Student: The target is a type II toxin-antitoxin system RelE/ParE family toxin from Candidatus Bathyarchaeota archaeon.

Target sequence: MTYTVLLSRQAENFYKKLNTPLKDKVREALIALQNQPRLGKPLHGDLKGNYSIRIGKIRIIYSVSEKDKTIYTVAIGPRKTVYQK

Starting minibinder: EETIFEKFLEILKKGASPKEYLEEHEKVAKEMKDENRELFIEIALSFMEIFMRERKGKKGDGIIIQ

Predicted complex (target, then binder):
Amino acid sequence: MTYTVLLSRQAENFYKKLNTPLKDKVREALIALQNQPRLGKPLHGDLKGNYSIRIGKIRIIYSVSEKDKTIYTVAIGPRKTVYQK
Amino acid sequence: EETIFEKFLEILKKGASPKEYLEEHEKVAKEMKDENRELFIEIALSFMEIFMRERKGKKGDGIIIQ
């Protein structure tokens, strides 16, 4: 089952600024979410339904909607500036 | 079963304006713990941004990974 992956403006802008090889690793992770929507570490409590992926110094935060078959990629950025809990 | 974020997505899918969406979001955000509120707001704004770009049909507004 394949999910659509969409990026927020923040996520898109950060992704565009990345250089290889880190950019490639982030792209590969986003592509993998199409078939593995729960690849990331689940967030809990008030943030349930969202996930976090760590790729080196980069963290990706995304939401999964089963009804939409869509992954909303909320943020991509350095761990210090993207949710650290 | 249905997360609060799925409910927000439904509001946007029904055609809510940015103002209508933000009013509903703010009601929930007021009750959140401080530690989660910033990310909760960022998530909700991201949904609105994505849907507004889709409604306007602007080419190149986001990367769609498929």
């Amino acid at each position: 089952m394949t999910y659509t992956v969409l990026l927020s403006r923040q996520a898109e802008n950060f992704y565009k600024k990345l250089n290889t090889p880190l950019k490639d690793k982030v792209r590969e992770a986003l592509i993998a979410l199409q078939n593995q929507p729960r690849l990331g570490k689940p967030l809990h409590g008030d943030l349930k339904g969202n996930y976090s992926i760590r790729i080196g110094k980069i963290r990706i935060i995304y939401s999964v909607s089963e009804k939409d078959k869509t992954i909303y990629t909320v943020a991509i950025g350095p761990r210090k500036t993207v949710y650290q809990k | 079963e249905e997360t609060i974020f799925e409910k927000f997505l439904e509001i946007l899918k029904k055609g809510a304006s940015p103002k209508e969406y933000l009013e509903e979001h703010e009601k929930v955000a007021k009750e959140m713990k401080d530690e989660n509120r910033e990310l909760f707001i960022e998530i909700a704004l991201s949904f609105m941004e994505i849907f507004m770009r889709e409604r306007k049909g602007k080419k190149g507004d986001g990367i769609i990974i498929q």

Tutor: All structures and effects on binding here come from computational prediction, not laboratory measurement.

Student: The first candidate makes G60A, D61T and I65L in the binder's tail. What happens?

Tutor: Originally, G60 has no steady contact, D61 grazes target E12, and I65 rests against target I31. Predicted affinity rises, so this becomes the reference, the best design so far, on which further edits are made. A60 and T61 brush target L6, while L65 reaches both L30 and I31. Better nonpolar coverage may help, though no edit is isolated.

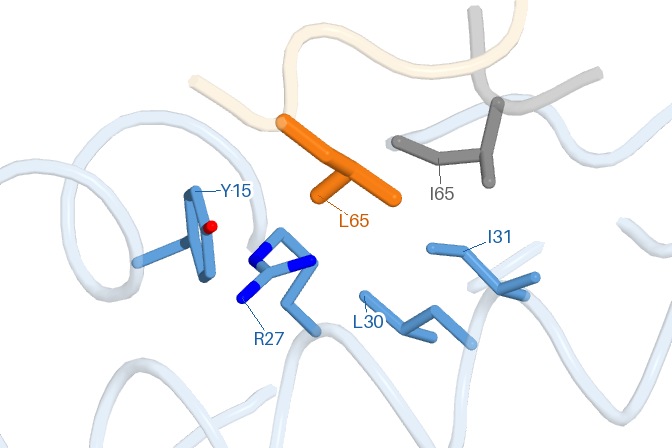
I65L near target Y15, R27, L30 and I31, with the old binder overlaid on the new pose, old side chain gray, new orange and target residues blue. In every panel, a dashed line is a polar contact in that particular model; the text counts only contacts that most of the models share.

Student: What about F47L in helix 3, with G62A in the tail?

Tutor: F47 lies against target S63 and Y72, and G62 skims target V5 and L7. Predicted affinity is about unchanged, so the reference stays. The leucine keeps Y72 but loses S63, and A62 remains peripheral. An aromatic ring seems dispensable at binder position 47.

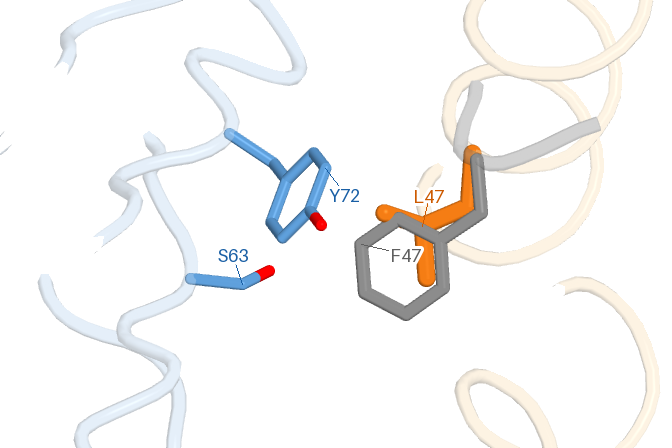
F47L beside target S63 and Y72.

Student: And K13R, E49P and F51L?

Tutor: K13 forms a salt bridge with target D68, E49 hydrogen-bonds to the backbone of target R9, and F51 meets target Y72. The candidate underperforms badly in silico, with no reliable placement on the target. Proline lacks the backbone hydrogen a helix needs, so it may distort helix 3, but the other edits could contribute.

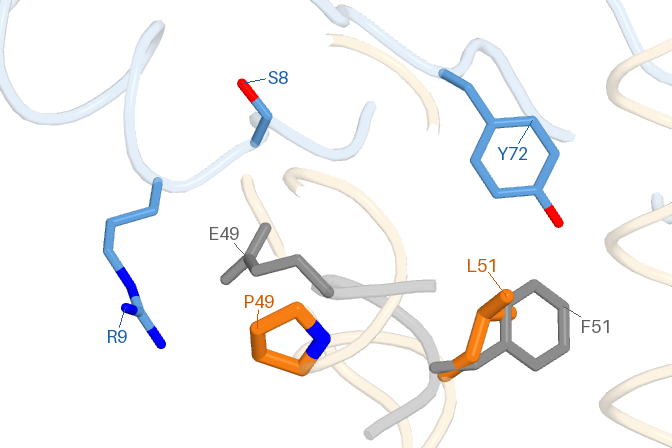
E49P and F51L with target S8, R9 and Y72.

Student: How do M32R, N36Y and E49K fare?

Tutor: M32 touches target D46, N36 hydrogen-bonds to target D46 and Y83, and E49 engages target R9. Predicted affinity falls sharply, and the binder's position becomes uncertain. Tyrosine may be too large for the asparagine's site, and lysine would bring positive charge toward R9.

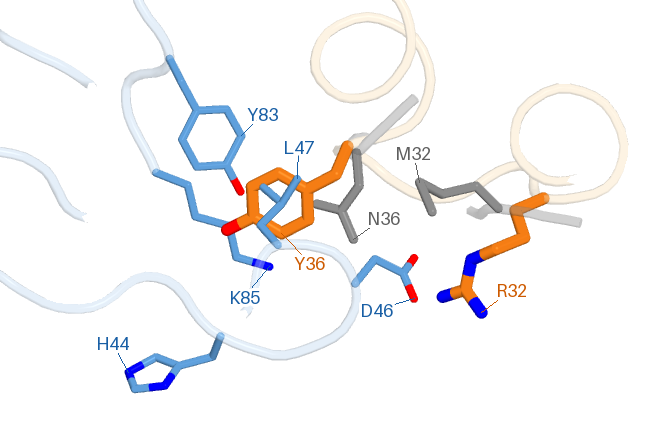
N36Y and M32R overlaid on the earlier pose, near target H44, D46, L47, Y83 and K85.

Student: Suppose two acids are shortened, with E10D and E49D?

Tutor: E10, in helix 1, pairs with target K67 but sits near the like-charged D68, while E49 bonds to target R9's backbone. Predicted binding holds roughly level, and neither edit is kept. D10 retains its salt bridge, and D49 keeps the hydrogen bond while adding a salt bridge to R9. Binder L65 loses target I31, possibly offsetting that gain.

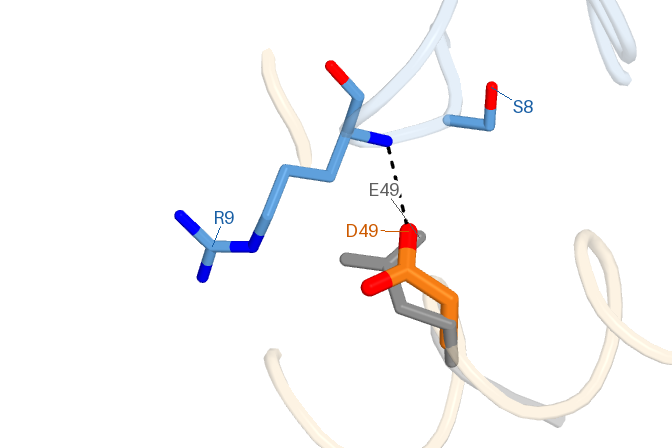
E49D beside target S8 and R9.

Student: What do M32I and R53F do?

Tutor: M32 leans on target D46. R53, in helix 3, bonds to the backbone of target L7 and pairs with E12. The edits are predicted to weaken binding. I32 still touches D46, but F53 finds no steady partner. Phenylalanine offers neither charge nor a side-chain hydrogen-bond donor, a likely cost even though binder K58 takes up L7 and E12.

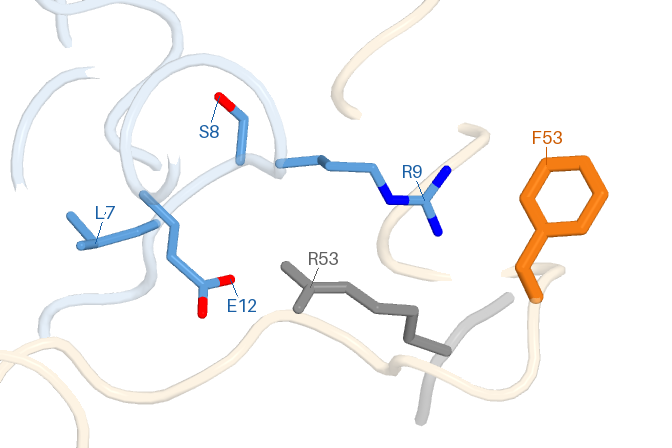
R53F with target L7, S8, R9 and E12.

Student: How about F40Y, I43V and E49K, all in helix 3?

Tutor: F40 lightly contacts target D46 and L47, I43 sits against target N50 and V74, and E49 meets target R9. This is predicted to bind far worse, with no dependable complex to inspect. Lysine near R9 is again a suspect, and valine may leave a gap beside V74.

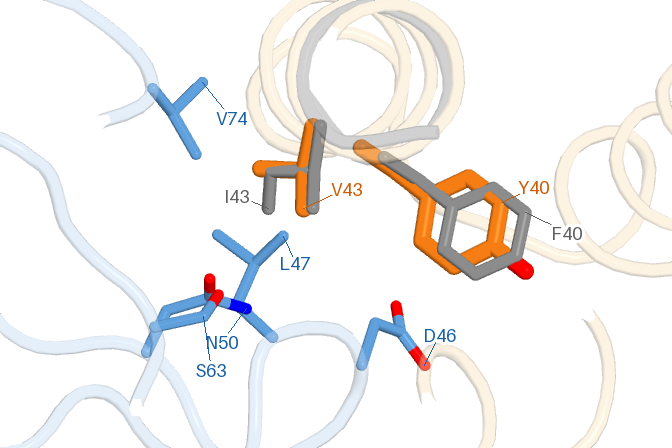
I43V and F40Y among target D46, L47, N50, S63 and V74.

Student: What comes of E1R and A60I?

Tutor: Both old contacts are faint, E1 with target K48 and A60 with target L6. Predicted affinity hardly moves, leaving the reference in place. The new arginine has no stable partner. I60 settles against L6, but binder I50 loses target L6 and L7, so the design may simply trade one contact for another.

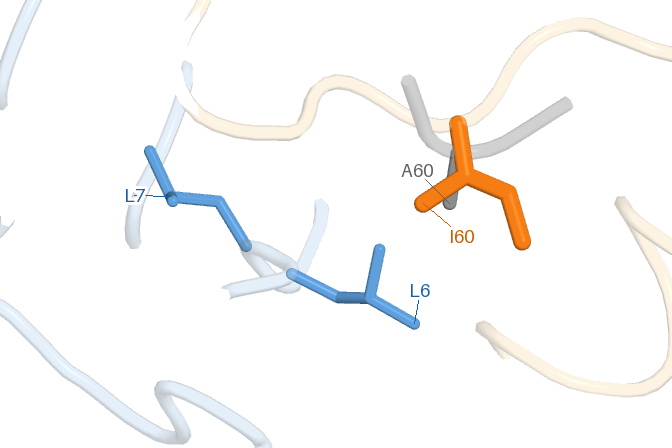
A60I beside target L6 and L7.

Student: And L39R, I50A and I63V?

Tutor: L39 contacts target L47 and Y83, while I50 spans target L6, L7, S8 and Y72. I63 has no lasting contact. Predicted affinity falls steeply, and no trustworthy pose emerges. Arginine would put charge into a largely nonpolar patch, and alanine would remove most of a well-connected side chain. Either could be damaging.

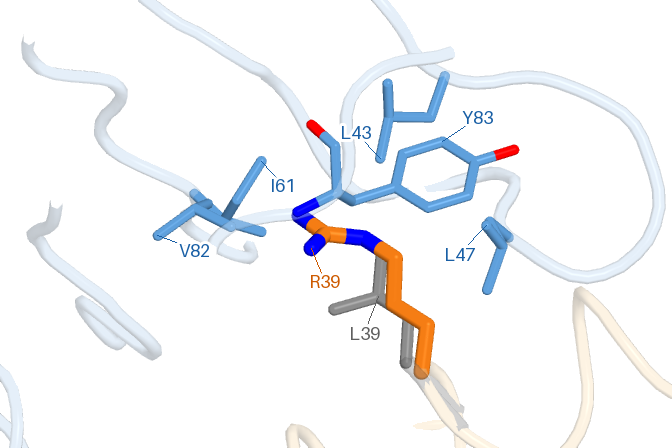
L39R overlaid on the earlier pose, with target L43, L47, I61, V82 and Y83.

Student: What happens with T3F, M32S and N36W?

Tutor: T3 rests on target K48, M32 on target D46, and N36 bonds to target D46 and Y83. In silico, the candidate underperforms by a wide margin, and its docking is unresolved. Like tyrosine earlier, tryptophan may crowd the small polar site at binder position 36, although both came with other edits.

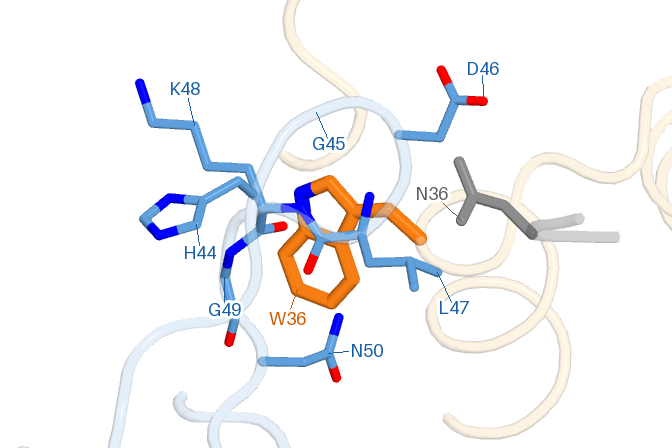
N36W overlaid on the earlier pose, with target H44, G45, D46, L47, K48, G49 and N50.

Student: What about T3M, E6R and G62K?

Tutor: T3 touches target K48, E6 hydrogen-bonds to target S65 and the E66 backbone, and G62 skims target V5 and L7. These are predicted to weaken binding greatly, leaving no credible arrangement. Arginine cannot accept hydrogen bonds as glutamate does, and it may be repelled by nearby target K67.

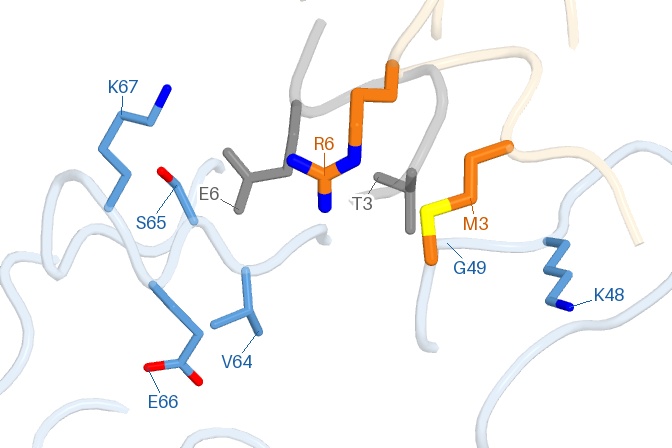
E6R and T3M near target K48, G49, V64, S65, E66 and K67.

Student: How does a candidate with E2A, L9F and I64L do?

Tutor: E2 makes a salt bridge with target K67, L9 meets target Y72, and I64 meets target E12. It is predicted to bind much worse. A2 loses the bridge, F9 stays on Y72, and L64 shifts to target L7. Binder E6 also loses target S65 and E66. Helix 1 may be less well anchored, though the contacts only partly explain so large a drop.

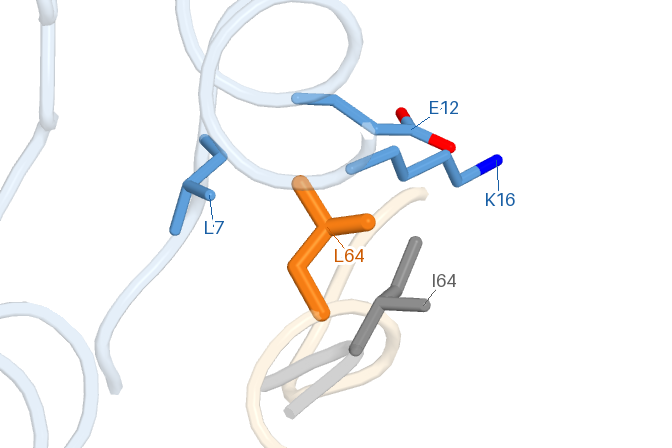
I64L with target L7, E12 and K16.

Student: And I4K with I50L?

Tutor: I4 grazes target D46, and I50 covers target L6, L7, S8 and Y72. Predicted affinity falls. K4 gains a salt bridge to D46, but L50 retains only S8, and binder E2 and E6 lose target K67 and S65. Isoleucine's branching may suit this patch better than leucine's, despite their equal size.

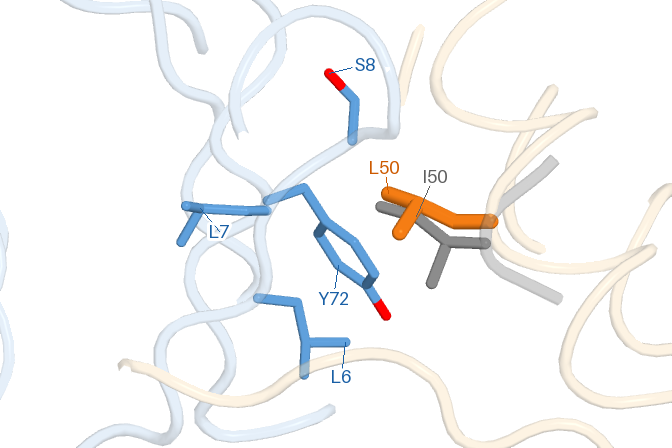
I50L beside target L6, L7, S8 and Y72.

Student: What of E6L, F47Y and I50E?

Tutor: E6 bonds to target S65 and E66, F47 contacts target S63 and Y72, and I50 occupies the neighboring patch around target L6. The set underperforms severely in silico, without a well-defined complex. Leucine cannot make E6's hydrogen bonds, and glutamate would place charge against mostly nonpolar surface. The tyrosine's share is unknown.

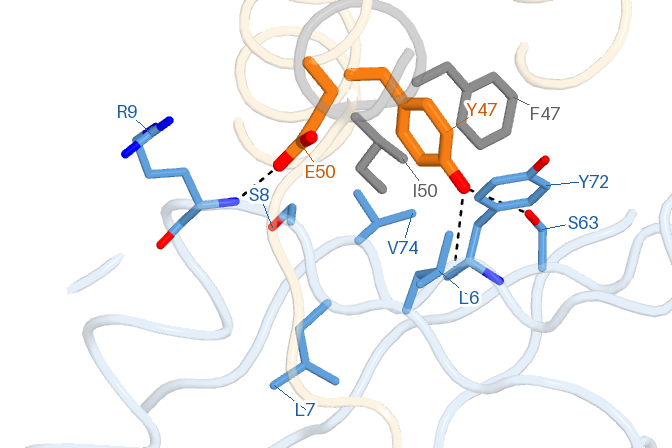
I50E and F47Y with target L6, L7, S8, R9, S63, Y72 and V74.

Student: Suppose M32I, E49D and I63T come together?

Tutor: M32 touches target D46, E49 bonds to target R9's backbone, and I63 has no steady partner. The combination is predicted to strengthen binding and becomes the reference. I32 keeps D46, D49 adds a salt bridge to R9, and T63 brushes target E12. The backbone of binder K33 also bonds to D46. These polar links may help, but M32I and E49D each appeared earlier without a gain, so credit belongs to the set.

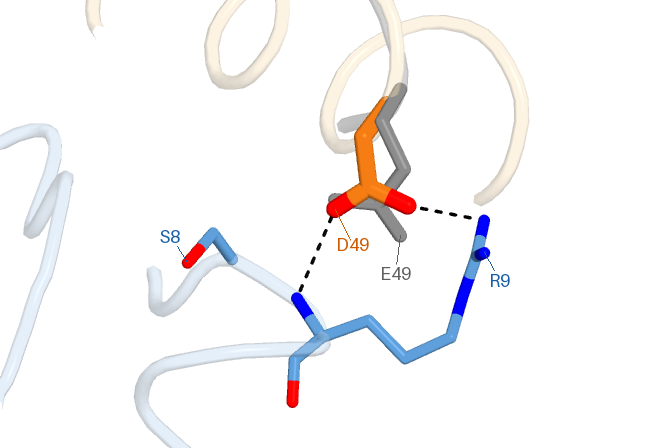
E49D next to target S8 and R9.

Student: What do S46G and F47L do in helix 3?

Tutor: S46 touches target V74 and bonds to its backbone, while F47 lies on target S63 and Y72. The pair outperforms the reference in silico and is carried forward. G46 only skims target S8 and V74, and the new leucine contacts Y72 and V74. Binder L39 gains target I61, binder F40 gains target L47, and binder E42 pairs with target R59. Smaller side chains may let the helix sit closer, though F47L brought no gain alongside G62A.

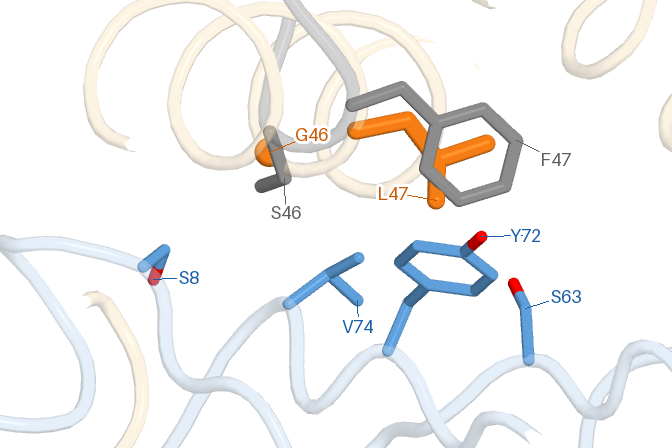
F47L and S46G with target S8, S63, Y72 and V74.

Student: How about E42D, I43V and T61V?

Tutor: E42 pairs with target R59 and touches A75, I43 contacts target N50, I61 and V74, and T61 skims target V5, L6 and L7. Predicted affinity falls a long way. D42 loses the salt bridge, and V43 loses target I61. V61 gains a backbone bond to target V5, while binder A60 loses its own to target L7. The shortened helix residues probably lack the necessary reach.

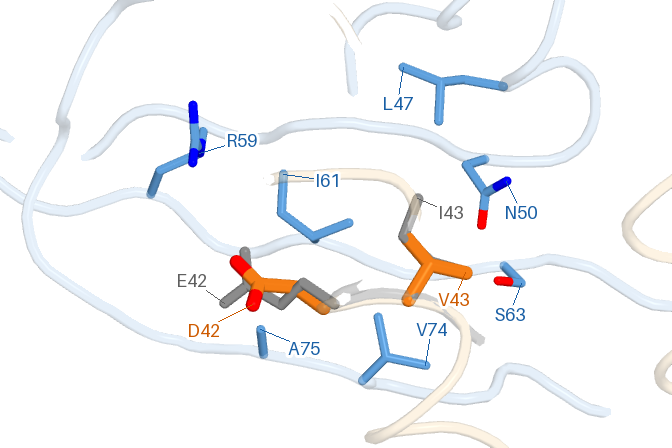
I43V and E42D among target L47, N50, R59, I61, S63, V74 and A75.

Student: And I4P, D34P and G62A?

Tutor: I4 now rests against target D46, D34 has no steady contact, and G62 grazes target E12. This candidate is predicted to bind far worse. None of the new residues holds a contact, and binder E42 loses target R59. Prolines in helices 1 and 3 might disturb the binder's shape.

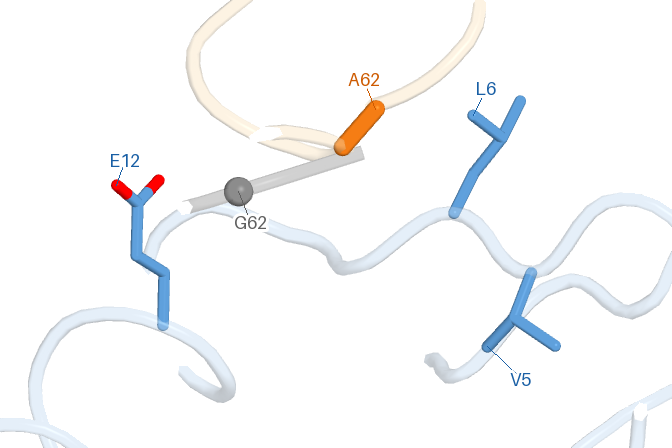
G62A near target V5, L6 and E12.

Student: What about I4P and G62A with E20D?

Tutor: I4 and G62 start as before, and E20, in helix 2, has no regular target partner. Predicted affinity falls, though less steeply. P4 again loses target D46, D20 stays unengaged, and A62 meets target L7, while binder L39 loses target I61. The shared edits are suspects, and the comparison hints that D34P adds a cost.

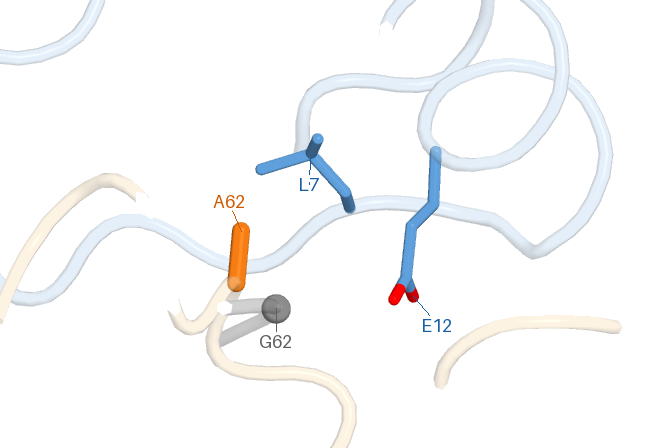
G62A near target L7 and E12.

Student: Which design comes out best overall?

Tutor: The one carrying M32I, S46G, F47L, E49D, G60A, D61T, I63T and I65L. It is predicted to bind far better than the start, with a confidently modelled interface.

Final sequence: EETIFEKFLEILKKGASPKEYLEEHEKVAKEIKDENRELFIEIALGLMDIFMRERKGKKATGTILQ

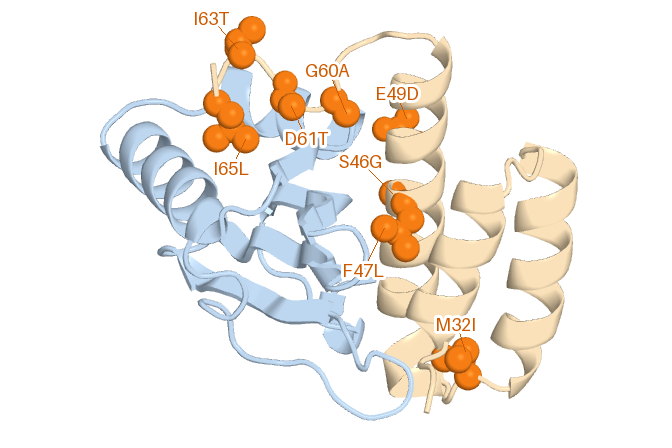
The final complex, with the target pale blue, the binder pale orange and side chains that differ from the start as orange spheres.

Student: So what does this target want from a binder?

Tutor: The predictions favor a nonpolar face on helix 3. Binder L39 and F40 cover target L47, binder I43 reaches target I61 and V74, and binder L47, I50 and F51 gather around target Y72. Isoleucine is preferred at 43 and 50, and glycine at 46 works together with leucine at 47.

Polar residues border that face: binder N36 for target D46, a long acid at 42 for target R59, an acid at 49 for target R9, and arginine at 53 for target E12 and the L7 backbone. From helix 1, I4, L9 and K13 meet target D46, Y72 and D68 respectively. In the tail, A60 bonds to target L7's backbone, and nonpolar I64 and L65 meet target L30.

The predictions disfavor helix prolines, bulky aromatics at binder position 36, charges at 39 or 50, lysine at 49, and removal of the acids at 2 and 6. Those edits all came in combinations, so each warning remains an inference.